# Shaping a small helical binder to the strands and loops of an SRPBCC protein

Exposed aromatic and proline rings offer a binder something to grip, but when they lie among charged side chains and flexible loops, it must cover them without stranding polar groups. That was the problem posed by this site on an SRPBCC family protein from Algihabitans albus.

Target sequence: MRLTLRLSMLFCAVLLVPSAWAHGPTPQRLTLEANFAAAPEDVWLVLGDLSSLASWHPQVVQSPLEGDRARGARRTLVFEDGGQVVESVDDIDDVKMSYSYRLKEENVEVFPASFYSNTISVMPDGEGAQVVWRANFFRADTGNYPSESHNDAAAVAAMRSFIETGLDGLRGYLEK

Starting binder, 66 residues: DDDAWEDLDMPADPEMLKKIIERFKNDGHTEDAKKILKAWKKKAKKVMPWSELEKTVKEYKAIIAQ

Structure prediction before any mutation:
Amino acid sequence: MRLTLRLSMLFCAVLLVPSAWAHGPTPQRLTLEANFAAAPEDVWLVLGDLSSLASWHPQVVQSPLEGDRARGARRTLVFEDGGQVVESVDDIDDVKMSYSYRLKEENVEVFPASFYSNTISVMPDGEGAQVVWRANFFRADTGNYPSESHNDAAAVAAMRSFIETGLDGLRGYLEK
Amino acid sequence: DDDAWEDLDMPADPEMLKKIIERFKNDGHTEDAKKILKAWKKKAKKVMPWSELEKTVKEYKAIIAQ
Repeated sequence: MRLTLRLSMLFCAVLLVPSAWAHGPTPQRLTLEANFAAAPEDVWLVLGDLSSLASWHPQVVQSPLEGDRARGARRTLVFEDGGQVVESVDDIDDVKMSYSYRLKEENVEVFPASFYSNTISVMPDGEGAQVVWRANFFRADTGNYPSESHNDAAAVAAMRSFIETGLDGLRGYLEK
Repeated sequence: DDDAWEDLDMPADPEMLKKIIERFKNDGHTEDAKKILKAWKKKAKKVMPWSELEKTVKEYKAIIAQ
């Protein structure tokens, strides 16, 4: 996987700078990619079933979707220790094989980010596929003096881990 | 410095706008709340009637100024 590893190594230097001058949260953006041997339509059959996430994502033990598979549907992510967050679907496009969602009910002790708005897309990559997962978010503690567990770095680490382990889990699920 | 704020991509959703503006204002981040409103307006003007947009922007400018 040659996803943002180069970018991750560069981030070590960047993470030391932003906290010194800003007391408020900094907007965070991540884009992570993974390549799949499966055809795009086969990847989308799994990804586009939004409730399937717990079947392939190692951090999530349940992921029910409530409501029609459309804008306004709610997906609950239940984590290993029982904590949960609730997401709301913003858009699903089965032709483009893309969906977007946003955080509706946060739980900063379980996932230390706030106001996230994310998009997952599937694109052709030769005879296989590429999945692109974009996240936009803020840290959990939007106050001036966040703890280390709720600061900008903690939010970036949690979102990166969530997406990276999710993409790896999805690949394992599809290639079994 | 402000590159992350300059590229801020806000959903054109009034409910999220309300929550994030109130959070940032209550935490004392008035200038950041203005940047959030500006980013929201940039996105929302592509998908929302102008009269609804102007009413919303005027409302949140007043809230931020309190």

All structures and binding outcomes here were computed by a predictive model, and none was measured experimentally. Each step mutated the working design, the best up to that point, and was judged against it.

## The second helix and the loop before it

The first step was F24W, in the binder's second helix, where the phenylalanine lay against target P25, F138 and T142. Modeling suggested that the binder lost affinity. Tryptophan kept those neighbors, and binder I36 reached target F138, but binder R23 slipped off target T142. The larger ring may have disturbed its surroundings, though the contacts offered no clear explanation.

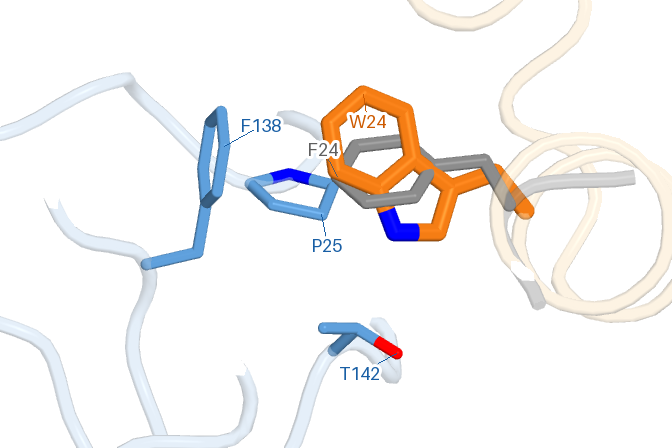
F24W beside target P25, F138 and T142, with the old side chain gray, the new one orange and target residues blue. Only one of the repeated predictions is pictured each time, with dashes for its possible hydrogen bonds; the text goes by what most predictions agree on, which may be fewer bonds.

I20V shortened a side chain that bridged target F115 and F138. This variant was predicted to bind worse. Valine held F115 but fell short of F138, so the missing carbon probably left that hydrophobic patch less well covered.

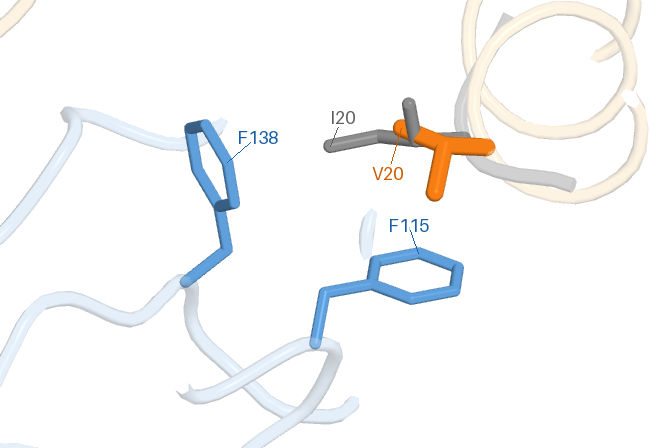
I20V with target F115 and F138.

Next came A4Y+P11N+D13K+F24Q. Binder A4 had touched target P27, P11 had rested on target S117, D13 had formed a salt bridge with target R102, and F24 had covered the target's P25 and F138 rings. Predicted binding fell sharply, and the model could not place the binder reliably. A positive charge facing arginine and a polar amide replacing an aromatic ring were both plausible causes, but their effects could not be separated.

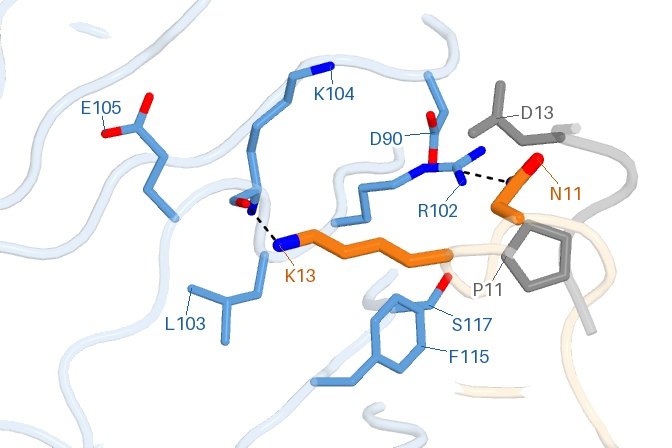
P11N and D13K near target D90, R102, K104 and S117.

## The first helix and the target's proline rings

W5F trimmed a first-helix ring that touched target P27 and F138. The mutation stabilized the modeled complex and entered the working design. Phenylalanine kept only P27, while binder E15 gained a salt bridge to target R102 and binder D13 drew near the like-charged target D90. The smaller ring may have let the binder settle differently, but these mixed changes did not establish why it helped.

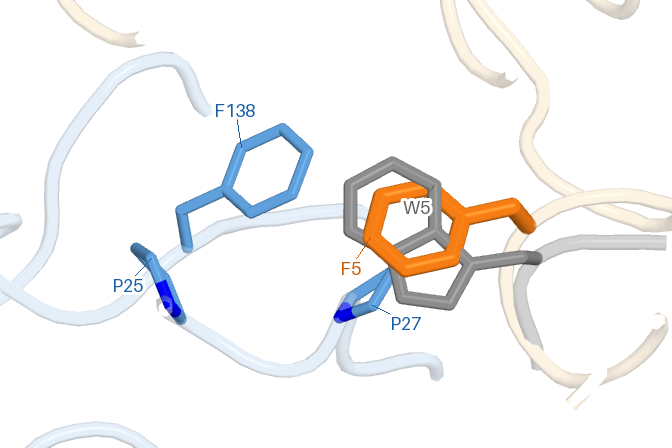
W5F with target P25, P27 and F138.

## Along the second helix and into the third

K19D reversed the charge of a residue that leaned on target F115, close to the positive target K104. In the model, the binder retained about the same affinity, and the mutation was not kept. Aspartate still touched F115 and removed the like-charge pairing, but the bridge from binder E15 to target R102 disappeared. The two effects may have canceled.

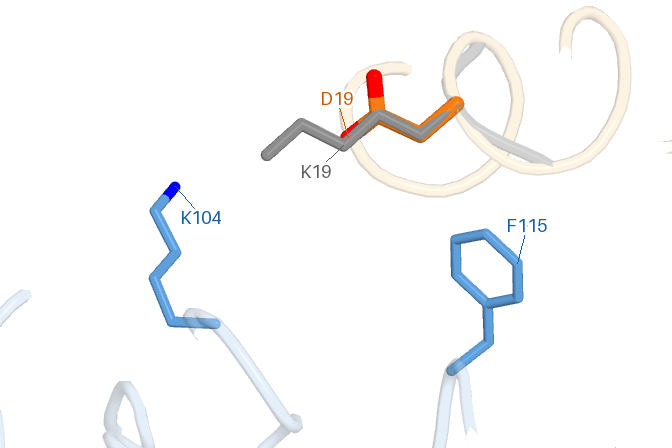
K19D with target K104 and F115.

The next step combined M16W+F24W+H29Q+D32H. Binder M16 had contacted target R102 and F115, and F24 target P25 and F138. Binder H29 had lain against target G24 and P25 while hydrogen bonding to the T142 backbone, and D32 had only grazed G24 and P25. The variant was predicted to bind better and became the working design.

Binder W16 lay against target R102, W24 added target T142, and H32 settled onto target G24 and P25. Binder Q29 kept the backbone bond and gained a hydrogen bond to target N144. Elsewhere, binder L8 reached target P27 and N136, and the backbone of binder D9 bonded to N136, although E15 lost its salt bridges. Better engagement of the target's loops may have contributed, but no single mutation could be credited. F24W, unfavorable alone earlier, either suited this setting or was outweighed by its companions.

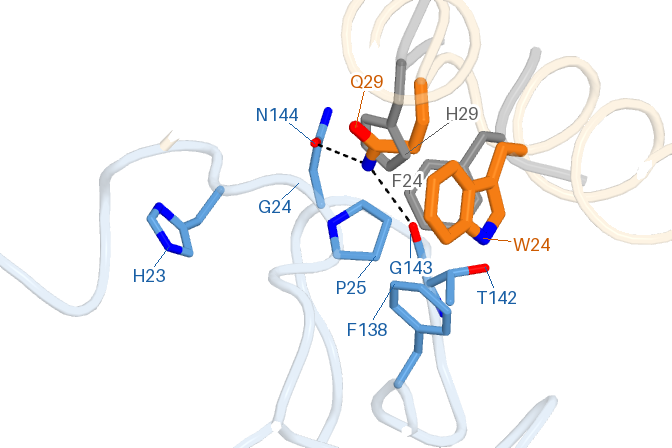
H29Q and F24W among target G24, P25, F138, T142 and N144.

D7A+R23T+W24F+H32L followed. Binder D7 had only brushed target R29, whereas R23 had paired with target E106 and lain across F115. Binder W24 had covered target P25, F138 and T142, and H32 target G24 and P25. Computed binding dropped far below that of the working design. Threonine kept F115 but lost the salt bridge, phenylalanine missed P25, leucine preserved histidine's contacts, and alanine remained peripheral. The lost bridge and reduced ring coverage were the likeliest causes, though neither was isolated.

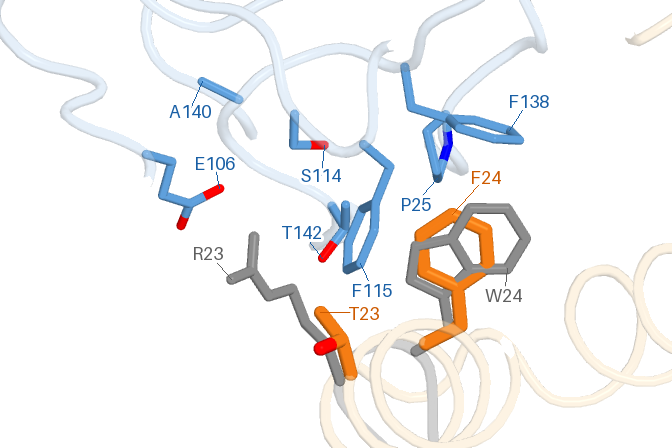
W24F and R23T with target P25, E106, F115, F138 and T142.

## Around target R102

P11G removed a ring from the binder's first loop, where it sat against target R102 and S117. The mutation was predicted to destabilize the complex. Glycine made no lasting contact and binder D13 lay less closely against R102, although the backbone of binder D9 and M10 found new hydrogen bonds. Proline probably supplied both a compact contact surface and a stiffer loop.

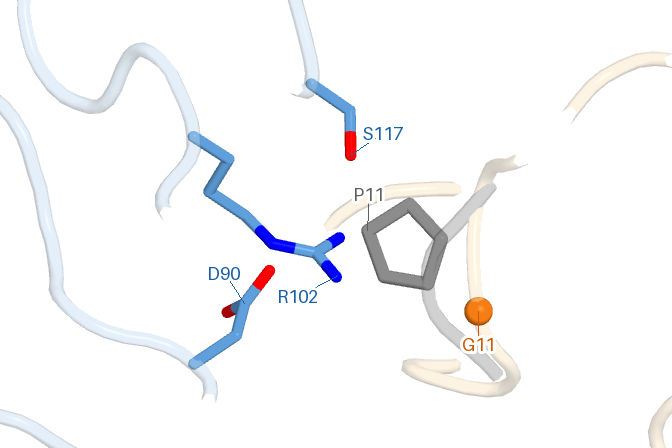
P11G with target D90, R102 and S117.

W16L replaced the indole lying against target R102. Modeling suggested that affinity was essentially retained, and W16 stayed. Leucine touched both R102 and target F115, with small gains and losses elsewhere. The position apparently did not need an aromatic ring.

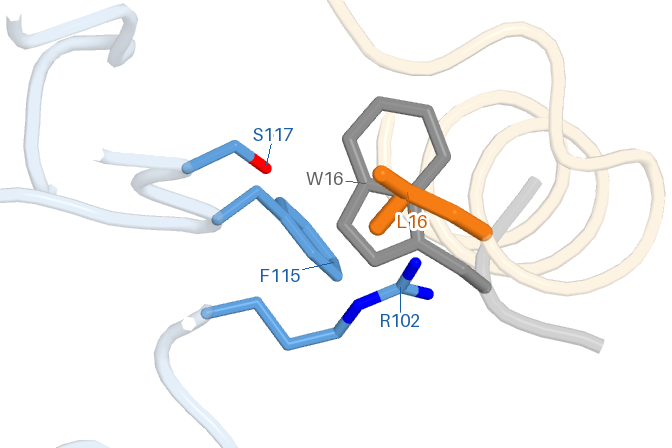
W16L with target R102, F115 and S117.

## The target's phenylalanines and flanking loops

F5N+D7E+R23F+I36S altered all three helices. Binder F5 had rested on target P27, D7 had skimmed target R29, R23 had engaged target E106 and F115, and I36 had touched target F138. The variant was expected to bind far worse, and no dependable binding mode emerged. Two hydrophobic contacts became polar while the E106 partner lost its charge, which together may have been too much.

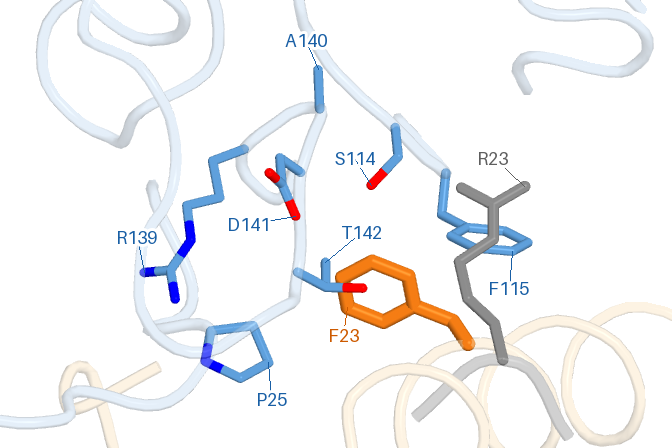
R23F, with the variant laid onto the earlier design's pose, near target S114, F115, A140 and T142.

Q29Y changed the binder loop residue that touched target P25 and hydrogen bonded to target N144 and the T142 backbone. Predicted binding went down. Tyrosine spread over target H23, G24, P25, G143 and N144 and made new backbone hydrogen bonds, but lost the one to T142. That bond, which histidine and glutamine both made, may have mattered more than the added surface.

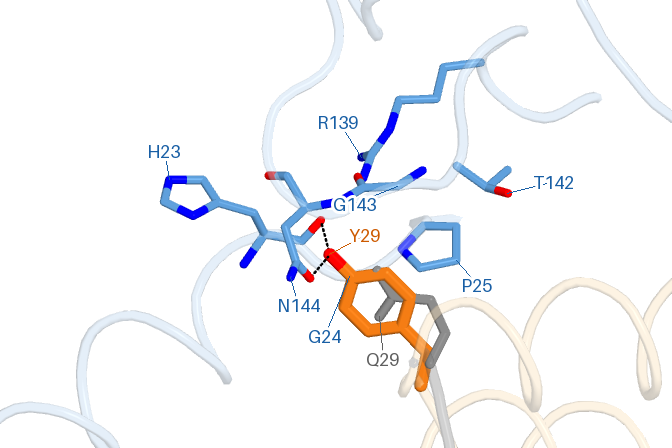
Q29Y among target H23, G24, P25, T142, G143 and N144.

Then came L8K+W24S+D27T+I36W. Binder L8 had nestled among target P27, N136 and F138, and binder W24 and I36 also touched F138. Binder D27 had hydrogen bonded to target T142, near the like-charged D141. The modeled complex was severely destabilized, leaving no trustworthy pose. Three residues around F138 changed at once, gaining charge, shrinking or growing, and this probably broke up the hydrophobic cluster.

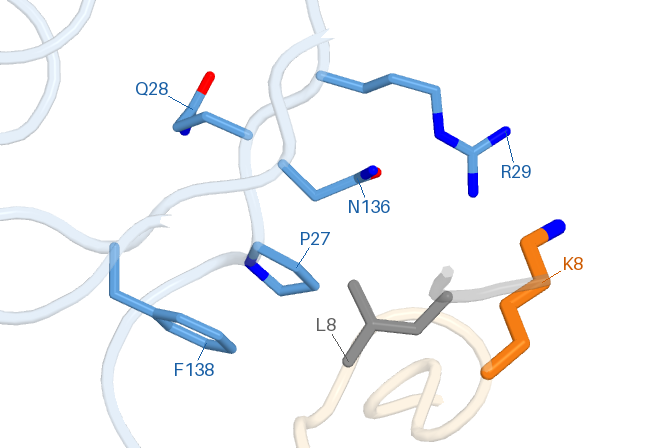
L8K with target P27, R29, N136 and F138.

## The first helix, first loop and their neighbors

F5W restored the original tryptophan where phenylalanine lay on target P27. The binder's modeled affinity was about unchanged, so F5 remained. Tryptophan regained target F138 and the backbone of binder D7 bonded to target R29, while binder A4 left P27. The earlier advantage of phenylalanine therefore seemed to depend on the surrounding sequence.

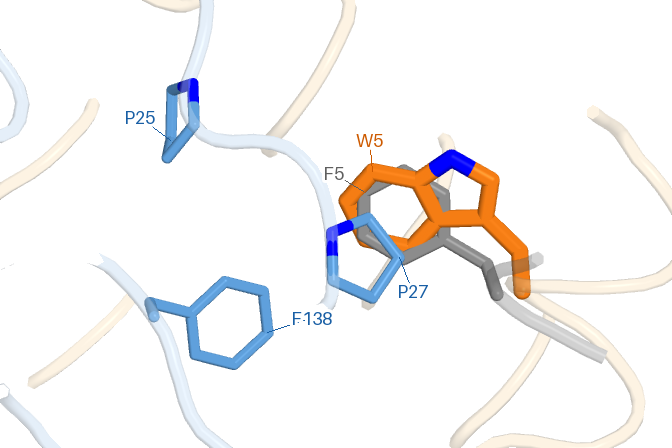
F5W with target P25, P27 and F138.

In A4M+F5I+I20W+H32E, the replaced residues had contacted target P27 (binder A4 and F5), target F115 (I20), and target G24 and P25 (H32). The variant was predicted to bind much worse. Methionine and isoleucine only skirted P27, glutamate found no stable partner, and the binder's first loop lost contacts at L8, D9 and P11. Tryptophan did span target F115 and F138, but its bulk may have shifted the binder; the combination left this unresolved.

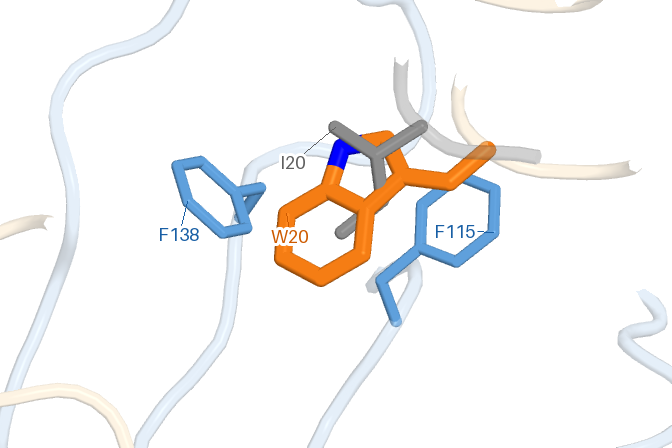
I20W with target F115 and F138.

P11D put a charge where proline met target R102 and S117. Computed binding declined relative to the working design. Aspartate formed salt bridges with target R71 and R102, but left S117 and sat near target D90. Repulsion may have offset the bridges, and, as with glycine, the loop lost proline's restraint.

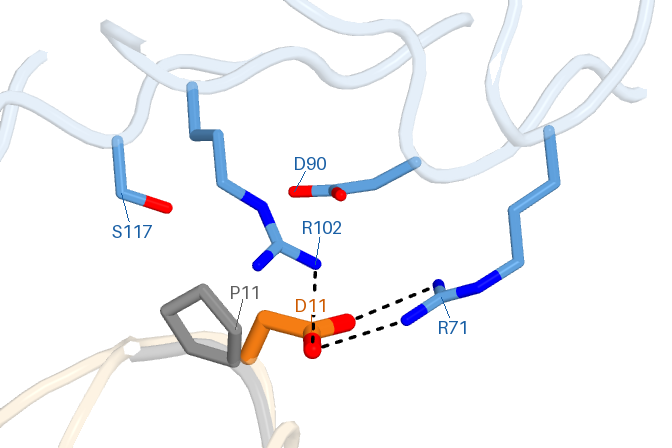
P11D with target R71, D90, R102 and S117.

F5Y added a hydroxyl to the ring on target P27. The predicted stability of the complex hardly changed, and the mutation was not adopted. Tyrosine kept P27, reached target F138 and hydrogen bonded to the target's P25 backbone. With tryptophan also neutral, any of these aromatic rings seemed sufficient in this background.

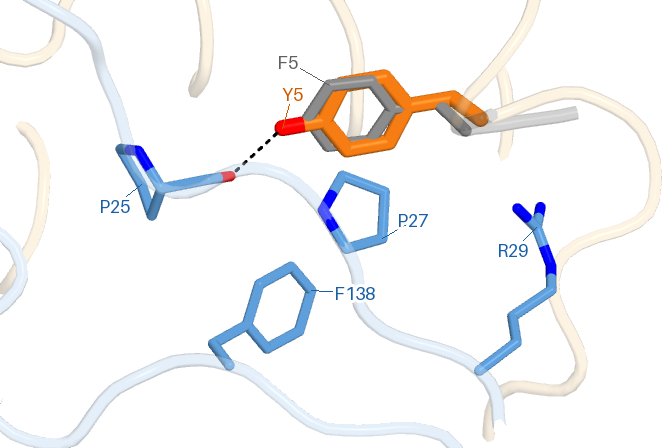
F5Y with target P25, P27, R29 and F138.

F5W+D9L+W24Y+Q29M changed the rings facing target P27 and F138 along with two polar residues. Binder D9 had formed a salt bridge to target R134 and a backbone bond to N136, and binder Q29 had bonded to target T142 and N144. Modeling suggested a large loss of affinity, with no reliable placement of the binder. Since F5W alone was neutral, suspicion fell on the other three, particularly the removal of side chains able to form those polar links.

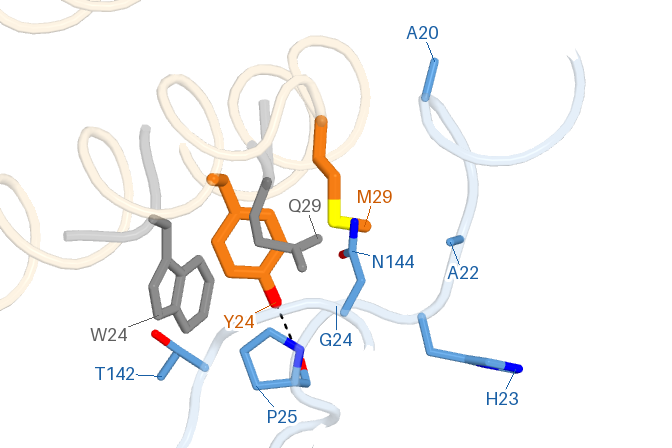
Q29M and W24Y near target H23, G24, P25, T142 and N144.

## What the target wants from a binder

The best design carried W5F+M16W+F24W+H29Q+D32H. It was predicted to bind far better than the starting binder, with a confidently modeled interface.

Final sequence: DDDAFEDLDMPADPEWLKKIIERWKNDGQTEHAKKILKAWKKKAKKVMPWSELEKTVKEYKAIIAQ

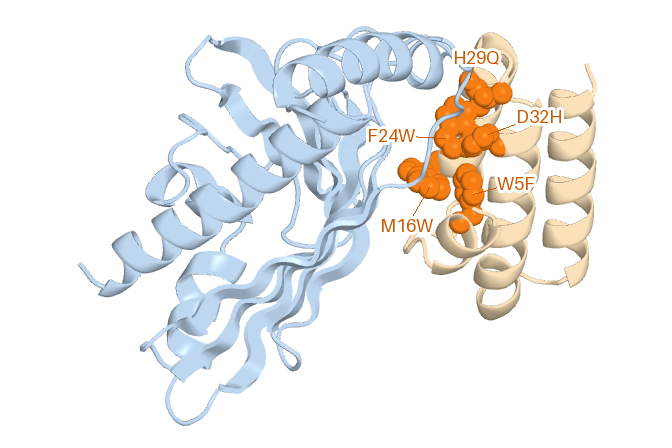
The whole final complex, with the target pale blue, the binder pale orange and side chains that differ from the start as orange spheres.

The predictions favored a hydrophobic center, with binder L8, W24 and I36 around target F138, I20 on target F115, and H32 against target G24 and P25. Binder position 5 accepted any of the three large aromatics over target P27, position 16 took tryptophan or leucine, and position 19 tolerated either charge. Single mutations supported isoleucine over valine at 20, proline at 11 and glutamine over tyrosine at 29.

Around that center, the favored design had matched polar partners: binder D9 with target R134, D13 with R102, R23 with E106, D27 with T142, and Q29 with T142 and N144. Evidence for most of these pairs, and for much of the center, came only from combined mutations. The predictions argued against loosening the first loop, making the hydrophobic contacts polar, or removing several anchors together, and extra contacts alone were no guarantee of better modeled binding.